Scientist: The target is a RelE/StbE family addiction module toxin: MGRTVKYKIIPTPHFVKNFSKLDEFVKKRIKIYLENIAEDPRSKGKMLKANRKGQWRYRIGDYRVIVNIQDENLVVLALEVGHRKNIYNS

The starting binder is this nanobody: EVQLLESGGGEVQPGGSLRLSCAASGFTFSDFYMHWYRQAPGKQREWVSTIVDSGSLNYAESVKGRFTISRDNAKNTLYLQMSSLRAEDTAVYYCARSLLGPDNIMVWGQGTLVTVKP

This is the structural model for those sequences.
């Protein structure tokens, strides 16, 4: 296991704005989820294709988090969060 | 606009006390971990204390038992109660926020100077 390496989870301003609108239960679930993938960001989720090529998606209940995983920098850049109905329209 | 504004710094004798405040605006304060850092002249900025969004506290070993971090989410304000101050506590003290742990990119205040007279 690569437990000696931990990625930094860095939210963008866009992510923070969208995160602030979520109800408290959803906020806590997302924080826990992101902390749990920090040691192996690709242990969960799915690589996106087409116009989102190079981005990664996590599924937390009805919510989605879009990230950019930067192995060179050991960073998971959190780009977007939202309800599955809304995130594909934005 | 996101802003963090520290206050409460000043001059104090060794063994004295000060209370620092950090007024936050432009974001949902209760969502964030809040931190105090300090920077002595000619030194690197060093971590002092963290209070997470759920209220758990952490302190640098050099300040344990002397400093107390707290927050008032209703007033969007972070505090640092400092007691038993020593000359080595002289520094500019900075308030900072992060969404997750302290290694994230943080937003910083402008700082407030604390001087402990020898």
């Amino acid at each position: 296991m690569g437990r000696t390496v931990k990625y930094k989870i860095i939210p963008t301003p866009h992510f923070v704005k969208n995160f602030s609108k979520l109800d408290e239960f959803v906020k806590k679930r997302i924080k826990i989820y992101l902390e749990n993938i920090a040691e192996d960001p690709r242990s969960k989720g799915k690589m996106l294709k087409a116009n989102r090529k190079g981005q990664w998606r996590y599924r937390i209940g009805d919510y989605r988090v879009i990230v950019n995983i930067q192995d060179e920098n050991l960073v998971v850049l959190a780009l977007e969060v939202g309800h599955r109905k809304n995130i594909y329209n934005s | 606009e996101v802003q963090l504004l520290e206050s409460g710094g000043g001059e104090v004798q060794p063994g004295g006390s000060l209370r620092l405040s950090c007024a936050a605006s432009g974001f949902t304060f209760s969502d964030f971990y809040m931190h105090w850092y300090r920077q002595a002249p000619g030194k690197q900025r060093e971590w002092v204390s963290t209070i997470v969004d759920s209220g758990s506290l952490n302190y640098a070993e050099s300040v344990k038992g002397r400093f107390t971090i707290s927050r008032d989410n209703a007033k969007n304000t972070l505090y640092l109660q400092m007691s038993s101050l020593r000359a080595e506590d002289t520094a500019v003290y900075y308030c900072a926020r992060s969404l997750l742990g302290p290694d994230n990119i943080m937003v910083w205040g402008q700082g407030t100077l604390v001087t402990v007279k020898p």

Where do they meet?

Colleague: Along a target strand carrying I9 and P11 and a helical surface carrying F15, V16, F19, K27, K31 and E35. The nanobody reaches this mix of hydrophobic and charged residues with all three CDR loops. Numbering is sequential along each chain, without an antibody scheme. All structures and outcomes here are computed predictions, with no measurements behind them.

Scientist: True or false: compared with the start, our first baseline, F32Q changes binding very little.

Colleague: False; predicted binding deteriorates. F32 in CDR1 rests against the target's V16, and with glutamine the binder has no reliable placement. A polar amide probably replaces that hydrophobic contact poorly.

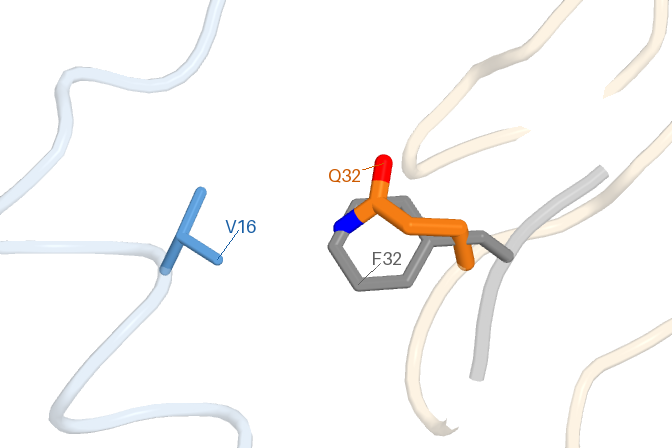
F32Q beside target V16, with the old side chain gray, the new one orange and target residues blue. Each close-up shows one of several predicted models, with close polar atoms joined by dashes; the text counts only contacts that most of the models share.

Scientist: Can I order L100F without worrying about losing binding?

Colleague: Yes, binding is predicted to improve, and this becomes the baseline. In CDR3, L100 touches target I9, K31 and E35. Phenylalanine gives up E35 but adds P11, F15 and L34, so the larger ring seems to fill the hydrophobic space between strand and helices better.

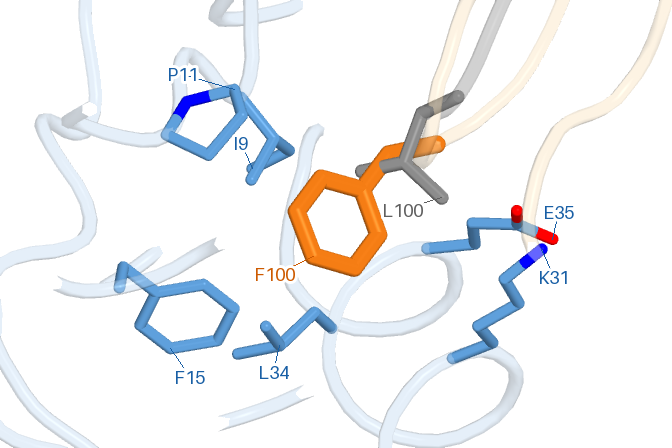
L100F among target I9, P11, F15, K31, L34 and E35.

Scientist: Is this binder improved by M106F?

Colleague: It appears not; predicted binding worsens sharply. M106 in CDR3 lies against target P11, while the phenylalanine design cannot be placed with confidence. A rigid ring may not fit where flexible methionine does.

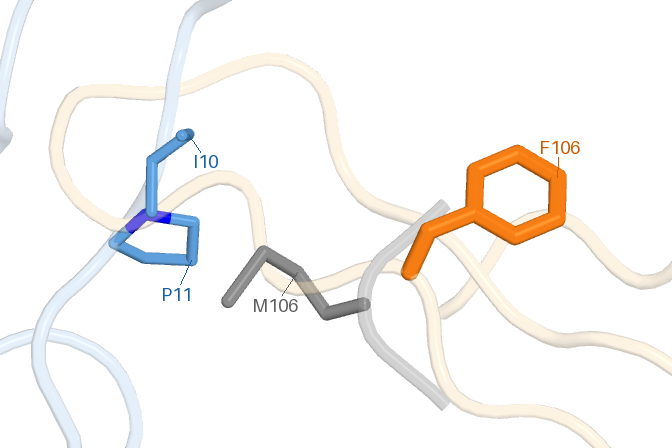
M106F near target I10 and P11, overlaid on the earlier design's pose.

Scientist: Claim: D31F+Y33N and the baseline bind about equally. True or false?

Colleague: False; this design is predicted to bind far worse. In CDR1, D31 forms a salt bridge with target K27 and a backbone hydrogen bond with K31, while Y33 hydrogen-bonds to target E35. No convincing complex emerges after the edits. Losing those polar side-chain partnerships could explain it, though neither edit can be singled out.

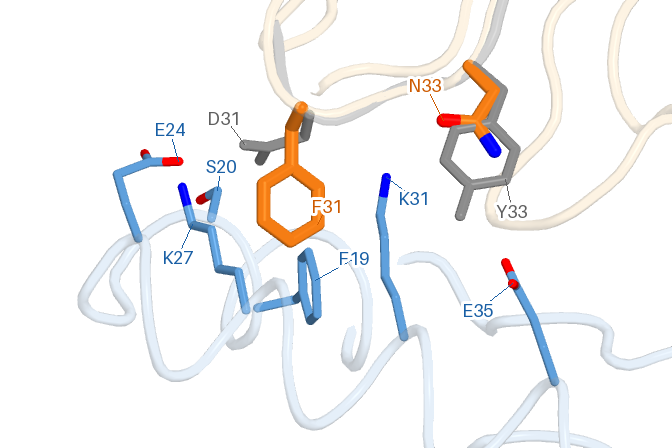
D31F+Y33N overlaid on the earlier pose, near target E24, K27, K31 and E35.

Scientist: True or false: D31G alone changes binding very little.

Colleague: False; modelled binding deteriorates greatly, and the binder's position becomes uncertain. Glycine removes the side chain that meets target K27 and may loosen the loop. Aspartate seems valuable here despite the like charge of target E24 nearby.

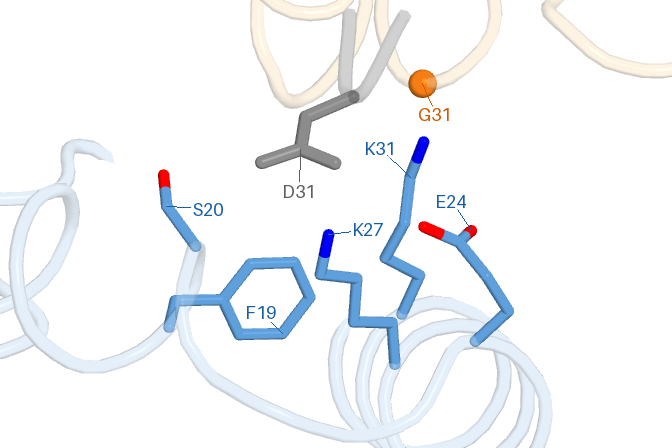
D31G with target F19, S20, E24, K27 and K31.

Scientist: Can I order F32Y+F100Y without risking binding?

Colleague: No, predicted binding drops steeply. Binder F32 touches target V16, and F100 sits among target I9, P11, F15, K31 and L34. With both tyrosines, no dependable pose remains. Burying a hydroxyl without a partner is costly, which might be the trouble at either position.

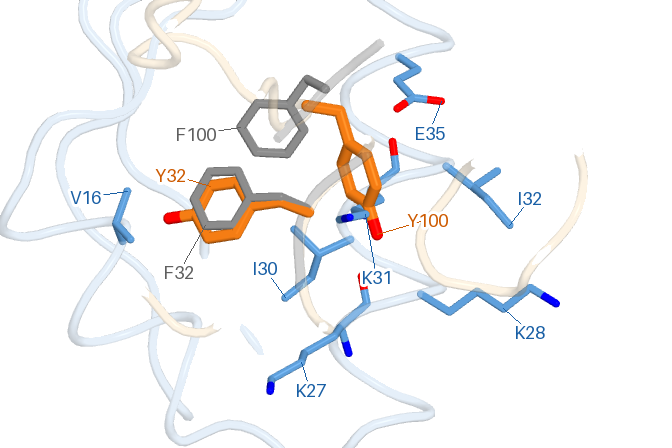
F32Y+F100Y overlaid on the earlier pose, with target residues including V16, I30, K31 and E35.

Scientist: Does L99D+D103N improve the binder?

Colleague: Apparently not; computed binding is much worse. In CDR3, L99 nestles against target P11, F15, F19 and K31, and D103 pairs with target K6. The new design finds no clear placement. Plausibly a charge is unwelcome in that hydrophobic patch, and neutralizing the binder's D103 may add to the cost.

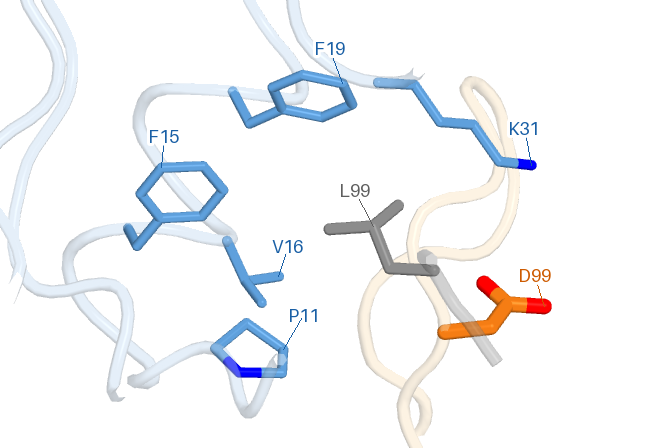
L99D facing target P11, F15, V16, F19 and K31.

Scientist: Claim: M106D and the baseline bind about equally. True or false?

Colleague: False; it is predicted to bind far better and becomes the baseline. Aspartate keeps methionine's contact with target P11 and adds I10, although binder L99 loses its backbone hydrogen bond to target K31. A negative charge might suit a strand with lysines nearby, but no new salt bridge appears, so the contacts hardly explain so large a gain.

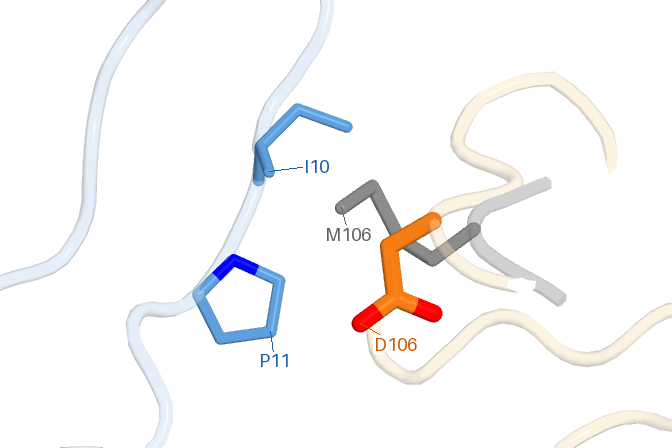
M106D beside target I10 and P11.

Scientist: True or false: L57T makes little difference to binding.

Colleague: True, as predicted here. Neither leucine nor threonine at this CDR2 position keeps a steady contact with the target. The baseline retains L57.

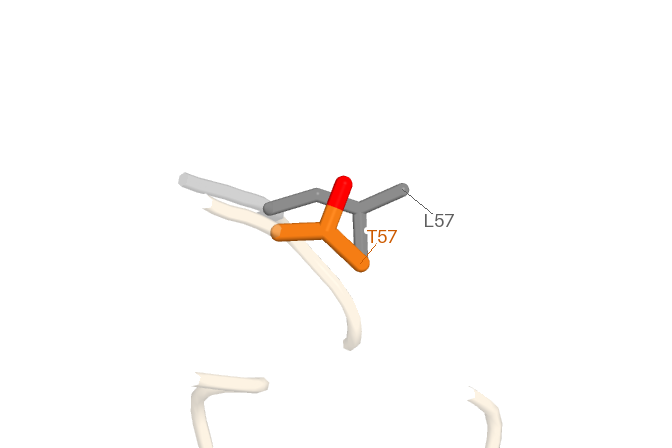
L57T, with no target residue close enough to draw.

Scientist: Is L99F+D106G safe to order?

Colleague: No, binding is expected to fall a long way. F99 keeps leucine's partners, adds target V16 and regains the backbone hydrogen bond to K31, but G106 lets go of target I10 and P11. Binder F100 also trades target F15 for E35, and N104 stops packing against target I9. Losing the aspartate, crowding by the new ring, or both could be responsible.

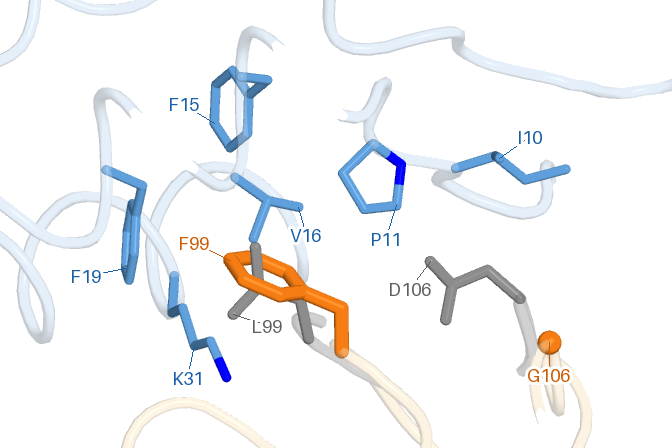
L99F+D106G with target I10, P11, F15, V16, F19 and K31.

Scientist: Is the binder improved by D31W+D106L?

Colleague: It appears not; predicted binding is far weaker. D31 lies against target F19 and pairs with K27, while D106 touches target I10 and P11. With hydrophobic replacements, the model settles on no trustworthy arrangement. That fits a preference for aspartate at both positions, without showing each edit's share.

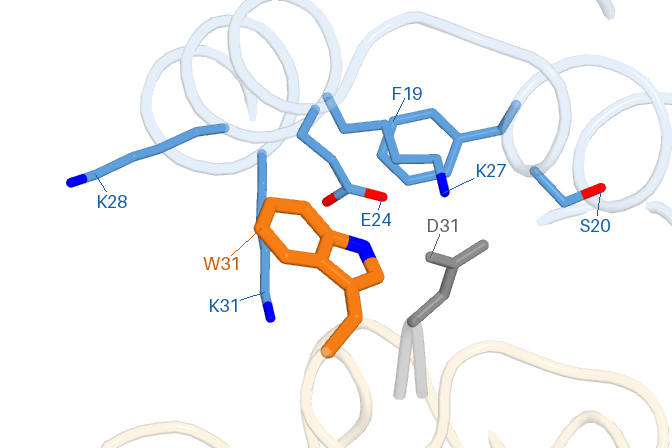
D31W near target F19, S20, E24, K27, K28 and K31.

Scientist: Claim: F32Y+G101D binds about as well as the baseline. True or false?

Colleague: False; it binds far worse in the prediction. Y32 only grazes target V16, and D101 brushes target Y7 in place of glycine's backbone hydrogen bond to E35. Binder L99 stops packing against target F15 and K31, as does N104 against I9. Target K31 gains a contact from Y33 and a backbone hydrogen bond from L99, apparently too little compensation. A side chain at 101 may distort CDR3, but F32Y remains a suspect too.

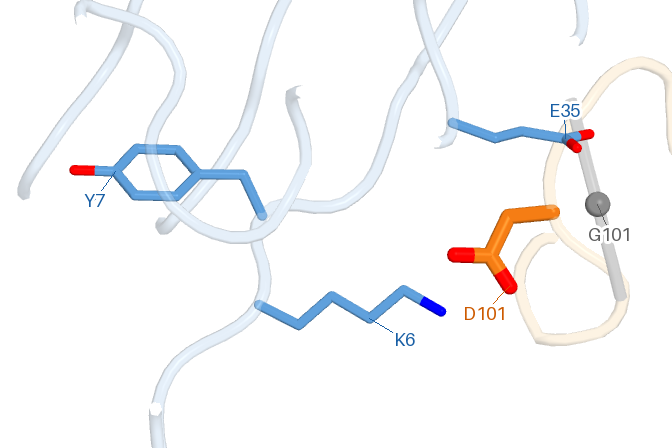
G101D with target K6, Y7 and E35.

Scientist: True or false: D53G+I105Y changes binding very little.

Colleague: False; predicted binding declines. In CDR2, glycine removes D53's salt bridge to target K31. In CDR3, residue 105 only skims target I10, before and after. The bridge is the visible loss, but this pair of edits cannot establish it as the cause.

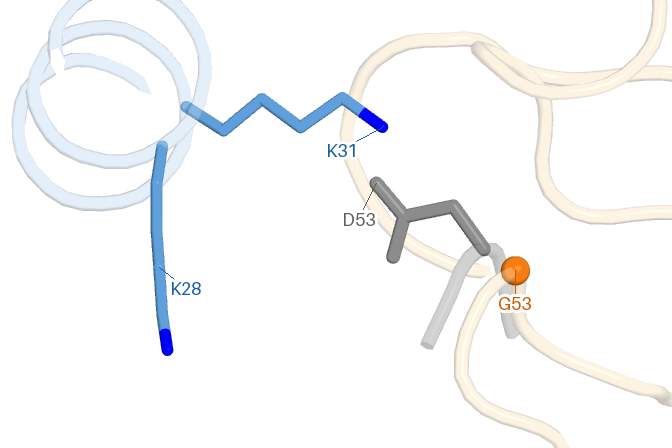
D53G near target K28 and K31.

Scientist: Can I order V52K+N104S without worrying about losing binding?

Colleague: Yes, binding is expected to improve, and both edits enter the baseline. Residue 52 has no lasting target contact either way. S104, like asparagine, lies against target K8 and I9 and hydrogen-bonds to the I9 backbone. Binder F100 exchanges target P11 for F19. The smaller serine may let CDR3 settle differently, but the contacts give no clear explanation or credit to either edit.

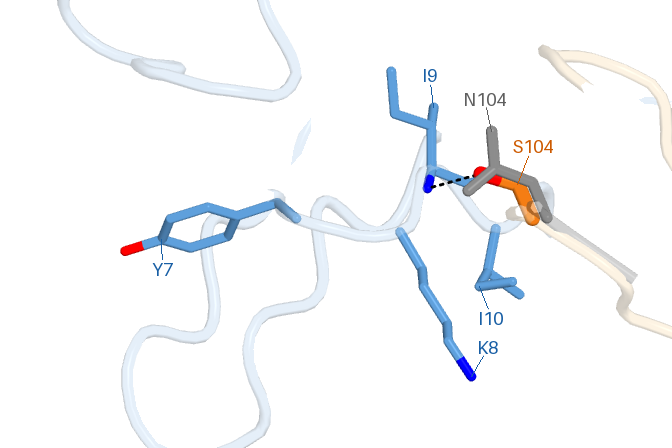
N104S along target Y7, K8, I9 and I10.

Scientist: Does F100H+G101R make a better binder?

Colleague: Seemingly not; predicted binding worsens greatly. Binder F100 contacts target I9, F15, F19, K31 and L34, and G101's backbone bonds to target E35. The edited binder cannot be positioned reliably. Histidine may be too polar for that patch, and arginine may crowd the loop.

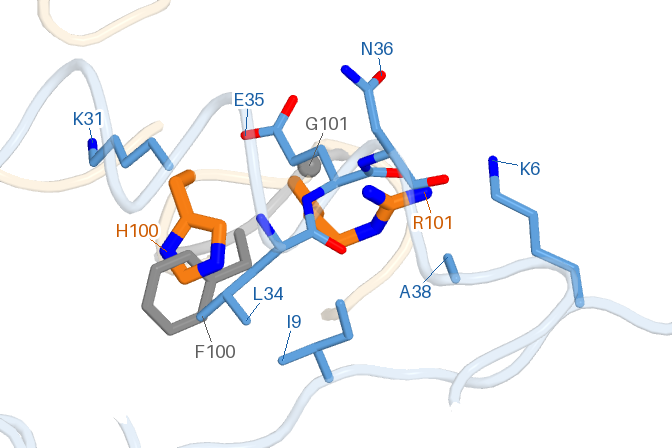
F100H+G101R overlaid on the earlier pose, near target K6, I9, K31, L34 and E35.

Scientist: Claim: S30G and the baseline bind about equally. True or false?

Colleague: True, they are predicted to be about equal. This CDR1 position makes no consistent target contact as serine or glycine. S30 stays.

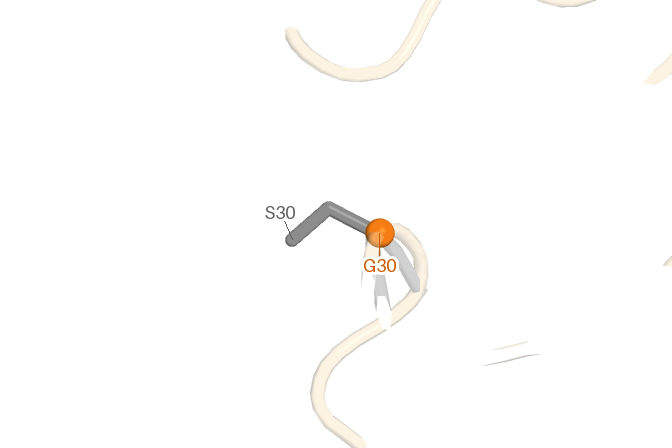
S30G, with no target residue near enough to show.

Scientist: True or false: D53A changes binding very little.

Colleague: True, computed binding holds, and the baseline stays. Alanine loses the salt bridge and scarcely reaches target K31, so that bridge seems dispensable. The decline with D53G+I105Y therefore more likely reflects glycine's flexibility, the tyrosine, or their combination.

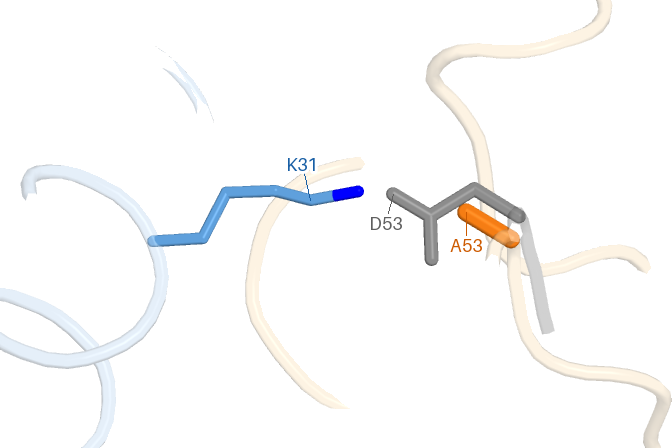
D53A beside target K31.

Scientist: Which design comes out best overall?

Colleague: The one carrying V52K+L100F+N104S+M106D. It has a confidently modelled interface and is predicted to bind far better than the start. Its sequence is: EVQLLESGGGEVQPGGSLRLSCAASGFTFSDFYMHWYRQAPGKQREWVSTIKDSGSLNYAESVKGRFTISRDNAKNTLYLQMSSLRAEDTAVYYCARSLFGPDSIDVWGQGTLVTVKP

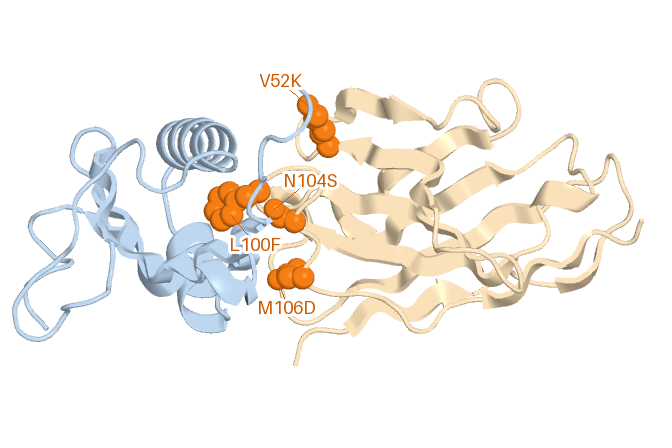
The final complex, with the target pale blue, the binder pale orange and side chains that differ from the start as orange spheres.

Scientist: So what does this target want from a binder?

Colleague: The predictions favor a hydrophobic center in CDR3, with leucine at 99 and phenylalanine at 100 covering target I9, P11, F15, F19 and L34. Along the target strand, they favor aspartate at 106 over methionine or phenylalanine. The best design also has S104 bonding to the target's I9 backbone, G101 bonding to E35 and D103 pairing with K6, though none of those positions is tested alone.

In CDR1, they favor aspartate at 31 opposite target K27 and phenylalanine at 32 against V16, with Y33 retained for its hydrogen bond to E35. Binder positions 30, 53 and 57 tolerate glycine, alanine and threonine, respectively.

The predictions argue against glycine at 31, glutamine at 32 and a bulky ring at 106. Less certainly, since the evidence comes from paired edits, they also discourage aromatics at 31, polar groups at 99 or 100, and charged side chains at 101.